An arginine projecting from a helix anchored this site on a DUF3842 family protein from Sporolactobacillus. The binder was an antibody Fv, and each chain was numbered sequentially. All structures and shifts in binding came from computation rather than measurement.

Target: MKIAVMDGQGAGLGQTLIKKMRQNLPGDWIIIALGTNTCGTSKMVRSGATIGMSGEKAFCAFCRREAIDCIIAPIGILQPGSIHGEITESMTHAFTQLSCKKYILPVHHPKLLIPCTADIPIKQFIDDIITDLKKVCS

Starting design: VH: EVQLVESGGGLVQPGGSLRLSCAASGFSINYYIMTWVRQAPGKGLEWIGYILTSDDDTYYASWAKSRSTISRDTSKNTVYLQMGSLRAEDMAVYYCARGSNRGPASFDAWGQGTTVTVSS VL: AIRMTQSPSSFSASTGDRVTITCQASESIDDDLSWYQQKPGKAPKLLIYYASKLESGVPSRFSGSGSGTDFTLTISSLQPEDFATYYCAQDDIDPDDEIVFGGGTKVEIK

Binder residues carry VH or VL throughout, and unprefixed residues belong to the target. The arginine, R46, shared its helix with S42, K43 and V45. Another helix presented K19, R22 and Q23, while T50 led into a strand at I51 and G52.

The first mutant combined VL K53→R in CDR-L2, where lysine had no lasting contact, with VL D92→K in CDR-L3, where aspartate grazed R46. Predicted affinity improved greatly, and this became the working design. The new arginine lay against Q23 and hydrogen-bonded to its backbone, while VL K92 remained peripheral. VL I93 also reached S47 and VL D94 formed a salt bridge with K43, although VH Y59 left S42. The added polar contacts probably helped, but neither change was tested alone.

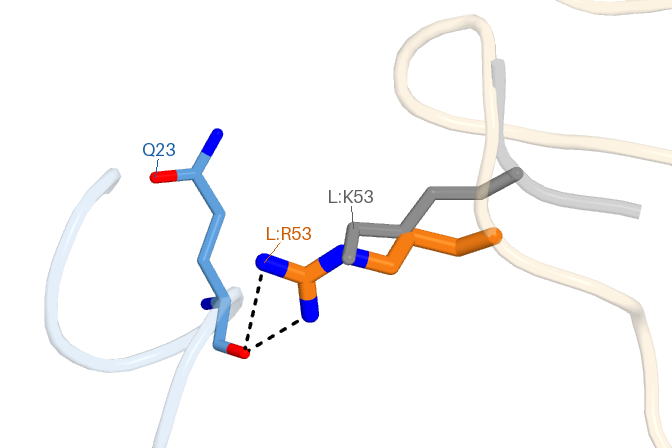
VL K53→R beside Q23, with the old side chain gray, the new one orange and target residues blue. Dashes in these pictures mark polar contacts in a single prediction; a bond that most other predictions lack is treated as absent in the text.

Next came VH L52→I in CDR-H2 and VL D32→L in CDR-L1. The original leucine rested on S42 and R46, and the aspartate paired with K19. The mutant showed sharply reduced predicted binding and was dropped. It could not be placed reliably on the target, perhaps because K19 had lost a countercharge.

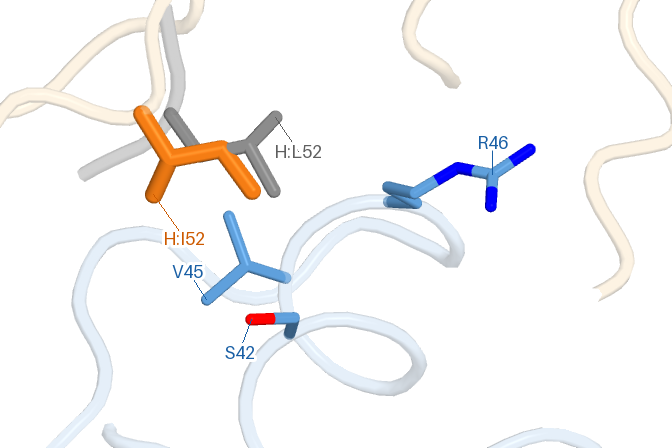
VH L52→I overlaid on the earlier pose, near S42, V45 and R46.

VH Y31→D in CDR-H1 and VH N101→H in CDR-H3 then accompanied VH L52→I. The tyrosine covered T50 and I51, and the asparagine made a backbone hydrogen bond with R22. With these in place, the binder was predicted to underperform the working design, which stood. VH D31 only brushed T50, VH I52 met S42 and V45, and VH H101 met R22 and T50, while VH S54 lost its bond to S42. Removing the broad aromatic ring was one plausible cost.

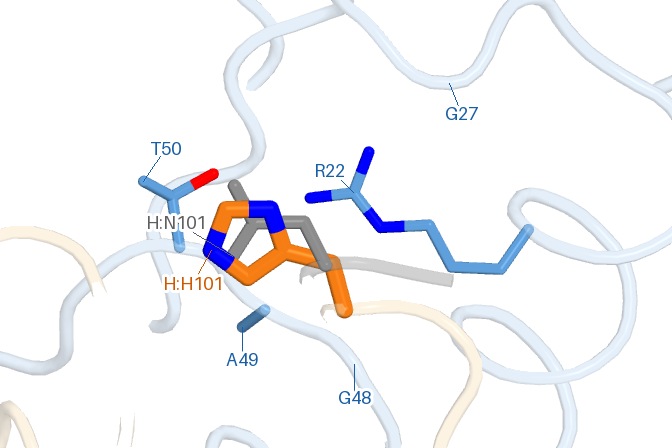
VH N101→H near R22, G48 and T50.

Another mutant carried VH L52→Q, VH R102→W and VL R53→Y, replacing side chains that met S42 and R46, grazed R22, and bonded to Q23, respectively. It was expected to bind far less avidly and was discarded. No dependable pose emerged. Lost hydrophobic contact, added bulk or a broken hydrogen bond could each have contributed.

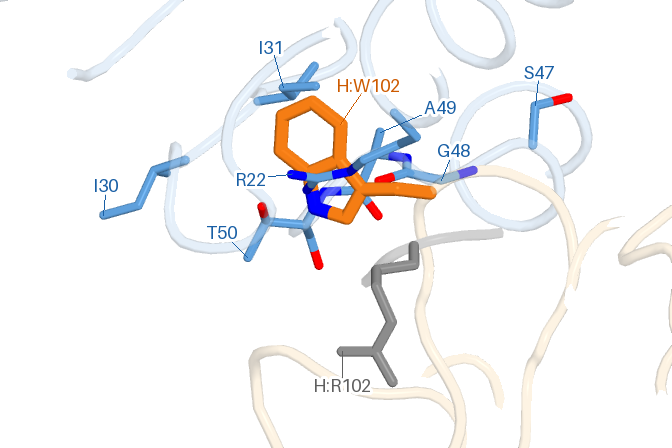
VH R102→W overlaid on the earlier pose, near R22, G48 and T50.

VH Y31→R and VL Y50→H replaced two tyrosines, the first on T50 and I51, the second on K19 and Q23. The modelled binder stuck less well and was not kept. VL H50 retained both partners, but VH R31 reached only T50, suggesting that covering I51 mattered.

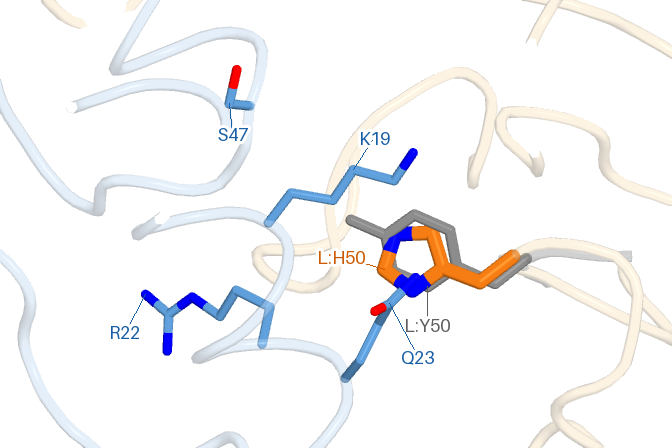
VL Y50→H beside K19 and Q23.

VH G103→S altered a CDR-H3 glycine with no persistent contact, while VL R53→Q replaced the arginine bonded to Q23. In the model this seemed a much weaker binder, with no settled placement, and it was set aside. Glutamine may have been too short, or the loop may have needed glycine's backbone freedom.

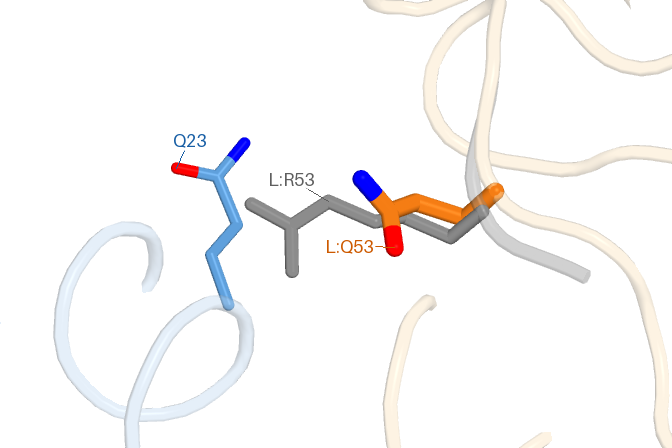
VL R53→Q beside Q23.

In CDR-H2, VH S54→H and VH D57→T replaced two hydrogen-bond partners of S42, of which the serine also touched V45 and G52. Predicted affinity was severely compromised, so the working design stayed. The pose was uncertain, though a ring could have crowded the serine's space and threonine could have fallen short of S42.

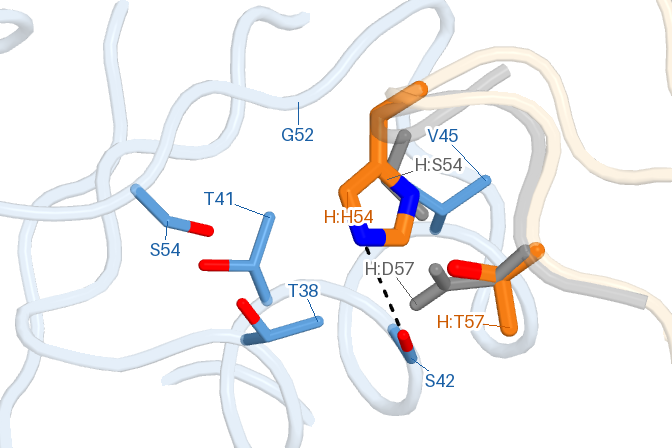
VH S54→H and VH D57→T near S42, V45 and G52.

VH Y31→S removed the ring from T50 and I51, and VH D55→L replaced a CDR-H2 aspartate that skimmed T38 and S54. This mutant showed much poorer computed binding and was rejected. VH L55 settled against T41, S42, V45 and G52, and VH S54 reached I51. However, VH S31 scarcely met the target, and VH T53 lost its I51 contact and its hydrogen bonds to the T50 and G52 backbones. The new packing apparently could not offset these combined losses.

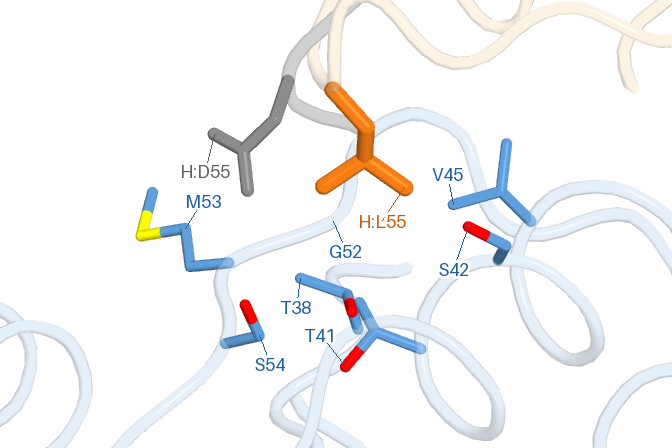
VH D55→L among T41, S42, V45 and G52.

VH N101→E and VL D97→Y replaced the asparagine bonded to R22 and a CDR-L3 aspartate salt-bridged to R46. With both present, the binder was predicted to fall far behind the working design and was abandoned. No trustworthy complex was obtained, but depriving R46 of an acidic partner was a likely penalty.

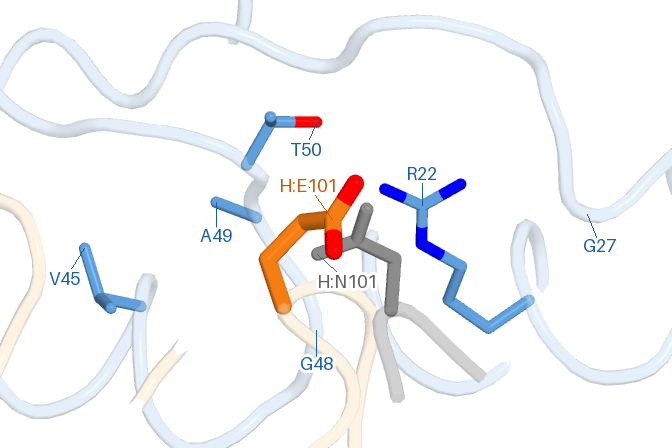
VH N101→E overlaid on the earlier pose, near R22 and T50.

VH S54→D and VH N101→D put carboxylates at the positions bonded to S42 and R22. The expected binding was far weaker, and neither was retained. Without a reliable pose the cause stayed open, although burying a charge is costly unless a partner is well aligned, even on a basic surface.

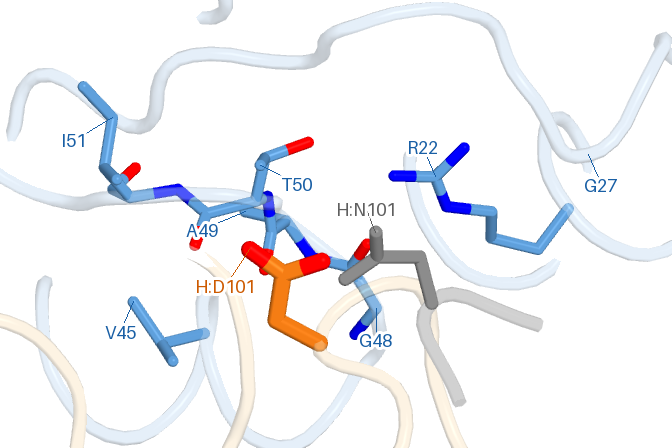
VH N101→D overlaid on the earlier pose, near R22, G48 and T50.

VH N101→H returned with VH R102→Y, at neighbouring positions that respectively bonded to and grazed R22. This binder was predicted to stick better and became the working design. The histidine lay against R22, G48 and T50, and the tyrosine against R22, although VL D91 lost a salt bridge with R46. Rings plausibly suited the long side chain of R22 and the flat surface around G48.

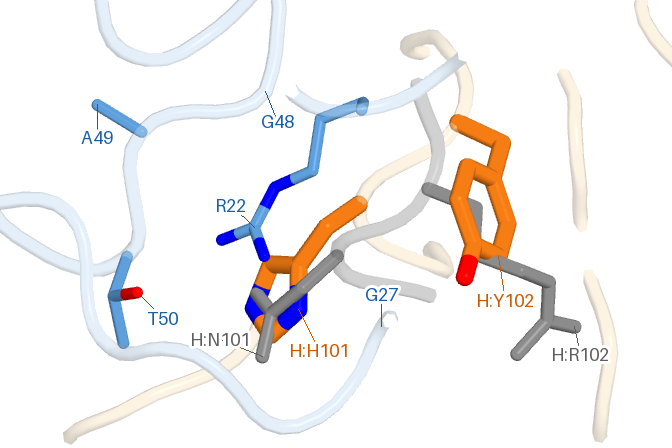
VH N101→H and VH R102→Y near R22, G48 and T50.

On that background, VH L52→I was paired with VH S54→Q. The leucine still met S42 and R46, and the serine now rested on G52. The modelled mutant appeared much weaker and was dropped. VH I52 added V45 and VH I33 reached R46, but VH Q54 only skimmed I51 and G52, and VH T53 lost its hold on T50 through G52. Glutamine was probably too long to sit close to the strand.

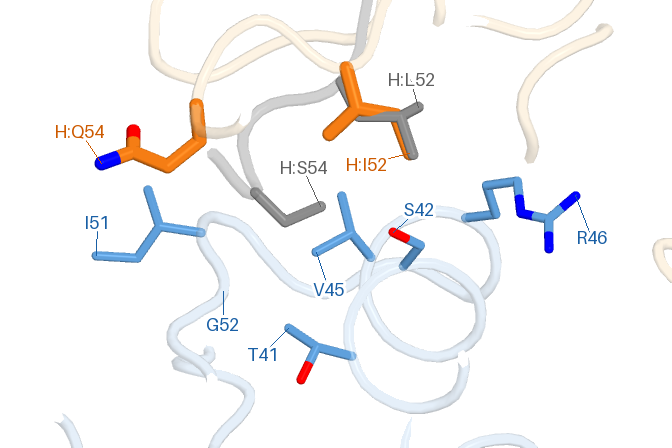
VH L52→I and VH S54→Q near V45, R46, I51 and G52.

VH Y50→F removed a CDR-H2 hydroxyl bonded to R46, while VH Y102→R took the ring off R22. Predicted affinity was essentially unaltered, and the working design kept both tyrosines. VH F50 still leaned on R46, VH R102 made no stable contact, and VL D91 regained its bridge to R46. Either the hydroxyl and the ring on R22 were dispensable, or that bridge compensated.

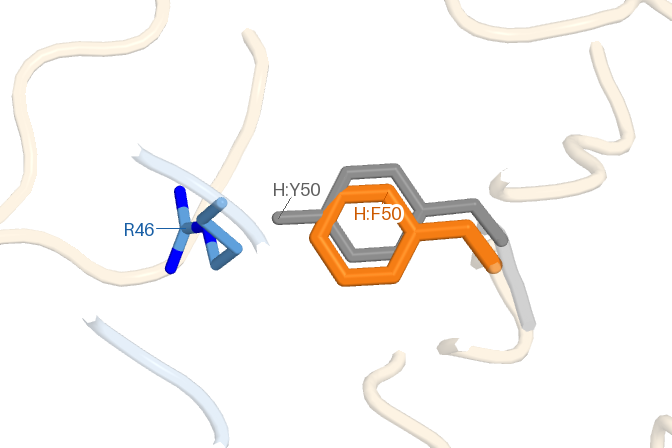
VH Y50→F beside R46.

VH N30→S in CDR-H1 was then combined with VH L52→I and VH D55→L. The asparagine grazed I51, the leucine met S42 and R46, and the aspartate skimmed G52 and S54. The mutant showed improved predicted binding and became the working design. VH S30 stayed marginal, VH I52 spanned S42, V45 and R46, and VH L55 covered T41, S42, G52 and M53. VH I33 also gained R46. VH T53 again let go, but VH S54 now touched I51 and bonded to the G52 backbone. Broader hydrophobic contact probably paid off here because VH Y31 and VH S54 were both preserved.

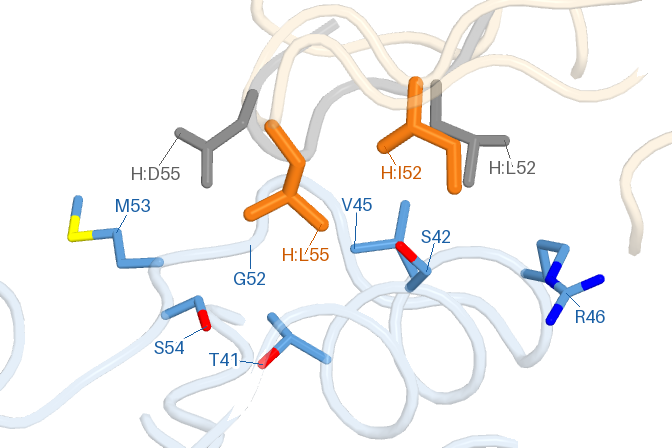
VH D55→L and VH L52→I among T41, S42, V45, R46 and M53.

VH S30→M and VH H101→W enlarged a residue at the fringe of T50 and I51 and one lying on R22, G48 and T50. The resulting binder was computed to trail the working design and was not adopted. Methionine gained nothing, while tryptophan kept R22 and T50 but lost G48, suggesting that the smaller ring fitted better.

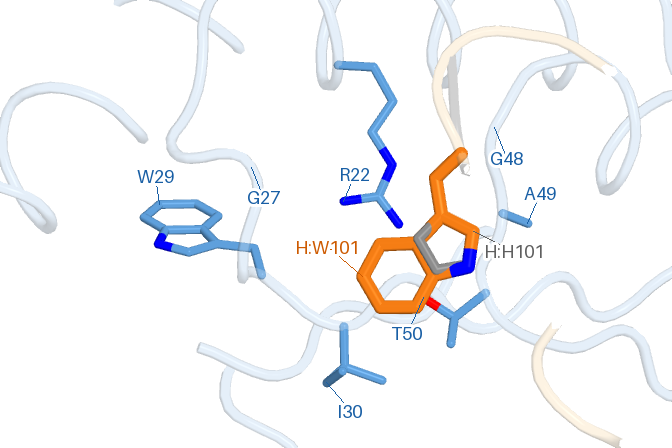
VH H101→W near R22, G48 and T50.

VH Y31→N and VH I52→Y changed the residues covering T50 and I51 and the helix face at S42, V45 and R46. The mutant was expected to bind far less avidly and was discarded. It had no credible pose, possibly because one ring had left the strand while another crowded the helix.

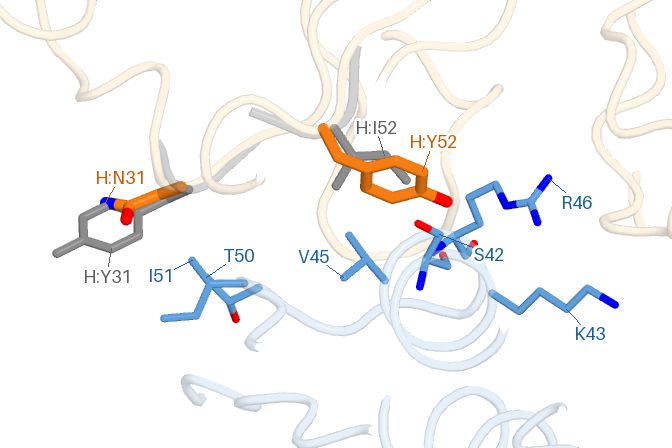
VH I52→Y and VH Y31→N overlaid on the earlier pose, near S42, V45, R46, T50 and I51.

The best design overall, predicted to bind far better than the start, carried VH N30→S, VH L52→I, VH D55→L, VH N101→H, VH R102→Y, VL K53→R and VL D92→K.

Final design: VH: EVQLVESGGGLVQPGGSLRLSCAASGFSISYYIMTWVRQAPGKGLEWIGYIITSLDDTYYASWAKSRSTISRDTSKNTVYLQMGSLRAEDMAVYYCARGSHYGPASFDAWGQGTTVTVSS VL: AIRMTQSPSSFSASTGDRVTITCQASESIDDDLSWYQQKPGKAPKLLIYYASRLESGVPSRFSGSGSGTDFTLTISSLQPEDFATYYCAQDKIDPDDEIVFGGGTKVEIK

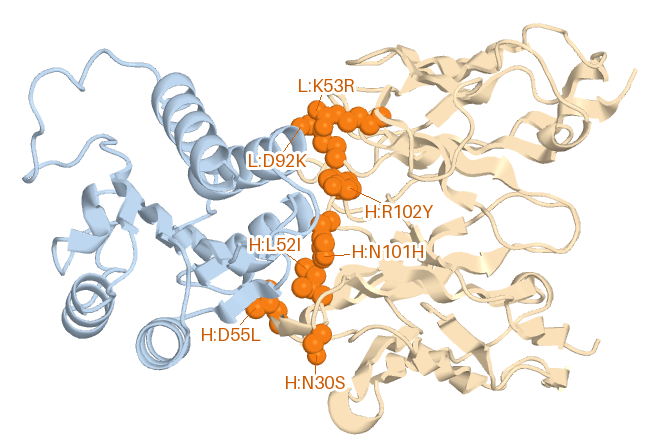
The final complex, with the target pale blue, the binder pale orange and side chains that differ from the start as orange spheres.

Because changes always came in groups, preferences at single positions remained inferences. The predictions favored acids facing the target's basic residues: VL D31 and VL D32 at K19, VL D94 at K43, and VL D97 at R46. They favored aliphatic side chains at VH 52 and VH 55 against the helix and strand, with a small VH S54 between them and VH D57 bonding to S42. Rings suited VH 31 over T50 and I51, VH 50 on R46, and VL 50 on K19 and Q23. Histidine suited VH 101, and arginine at VL 53 reached the Q23 backbone. The predictions argued against replacing VH Y31, removing the salt bridges of VL D32 or VL D97, placing bulk or charge at VH 54, putting glutamine or tyrosine at VH 52, and putting an acid or tryptophan at VH 101.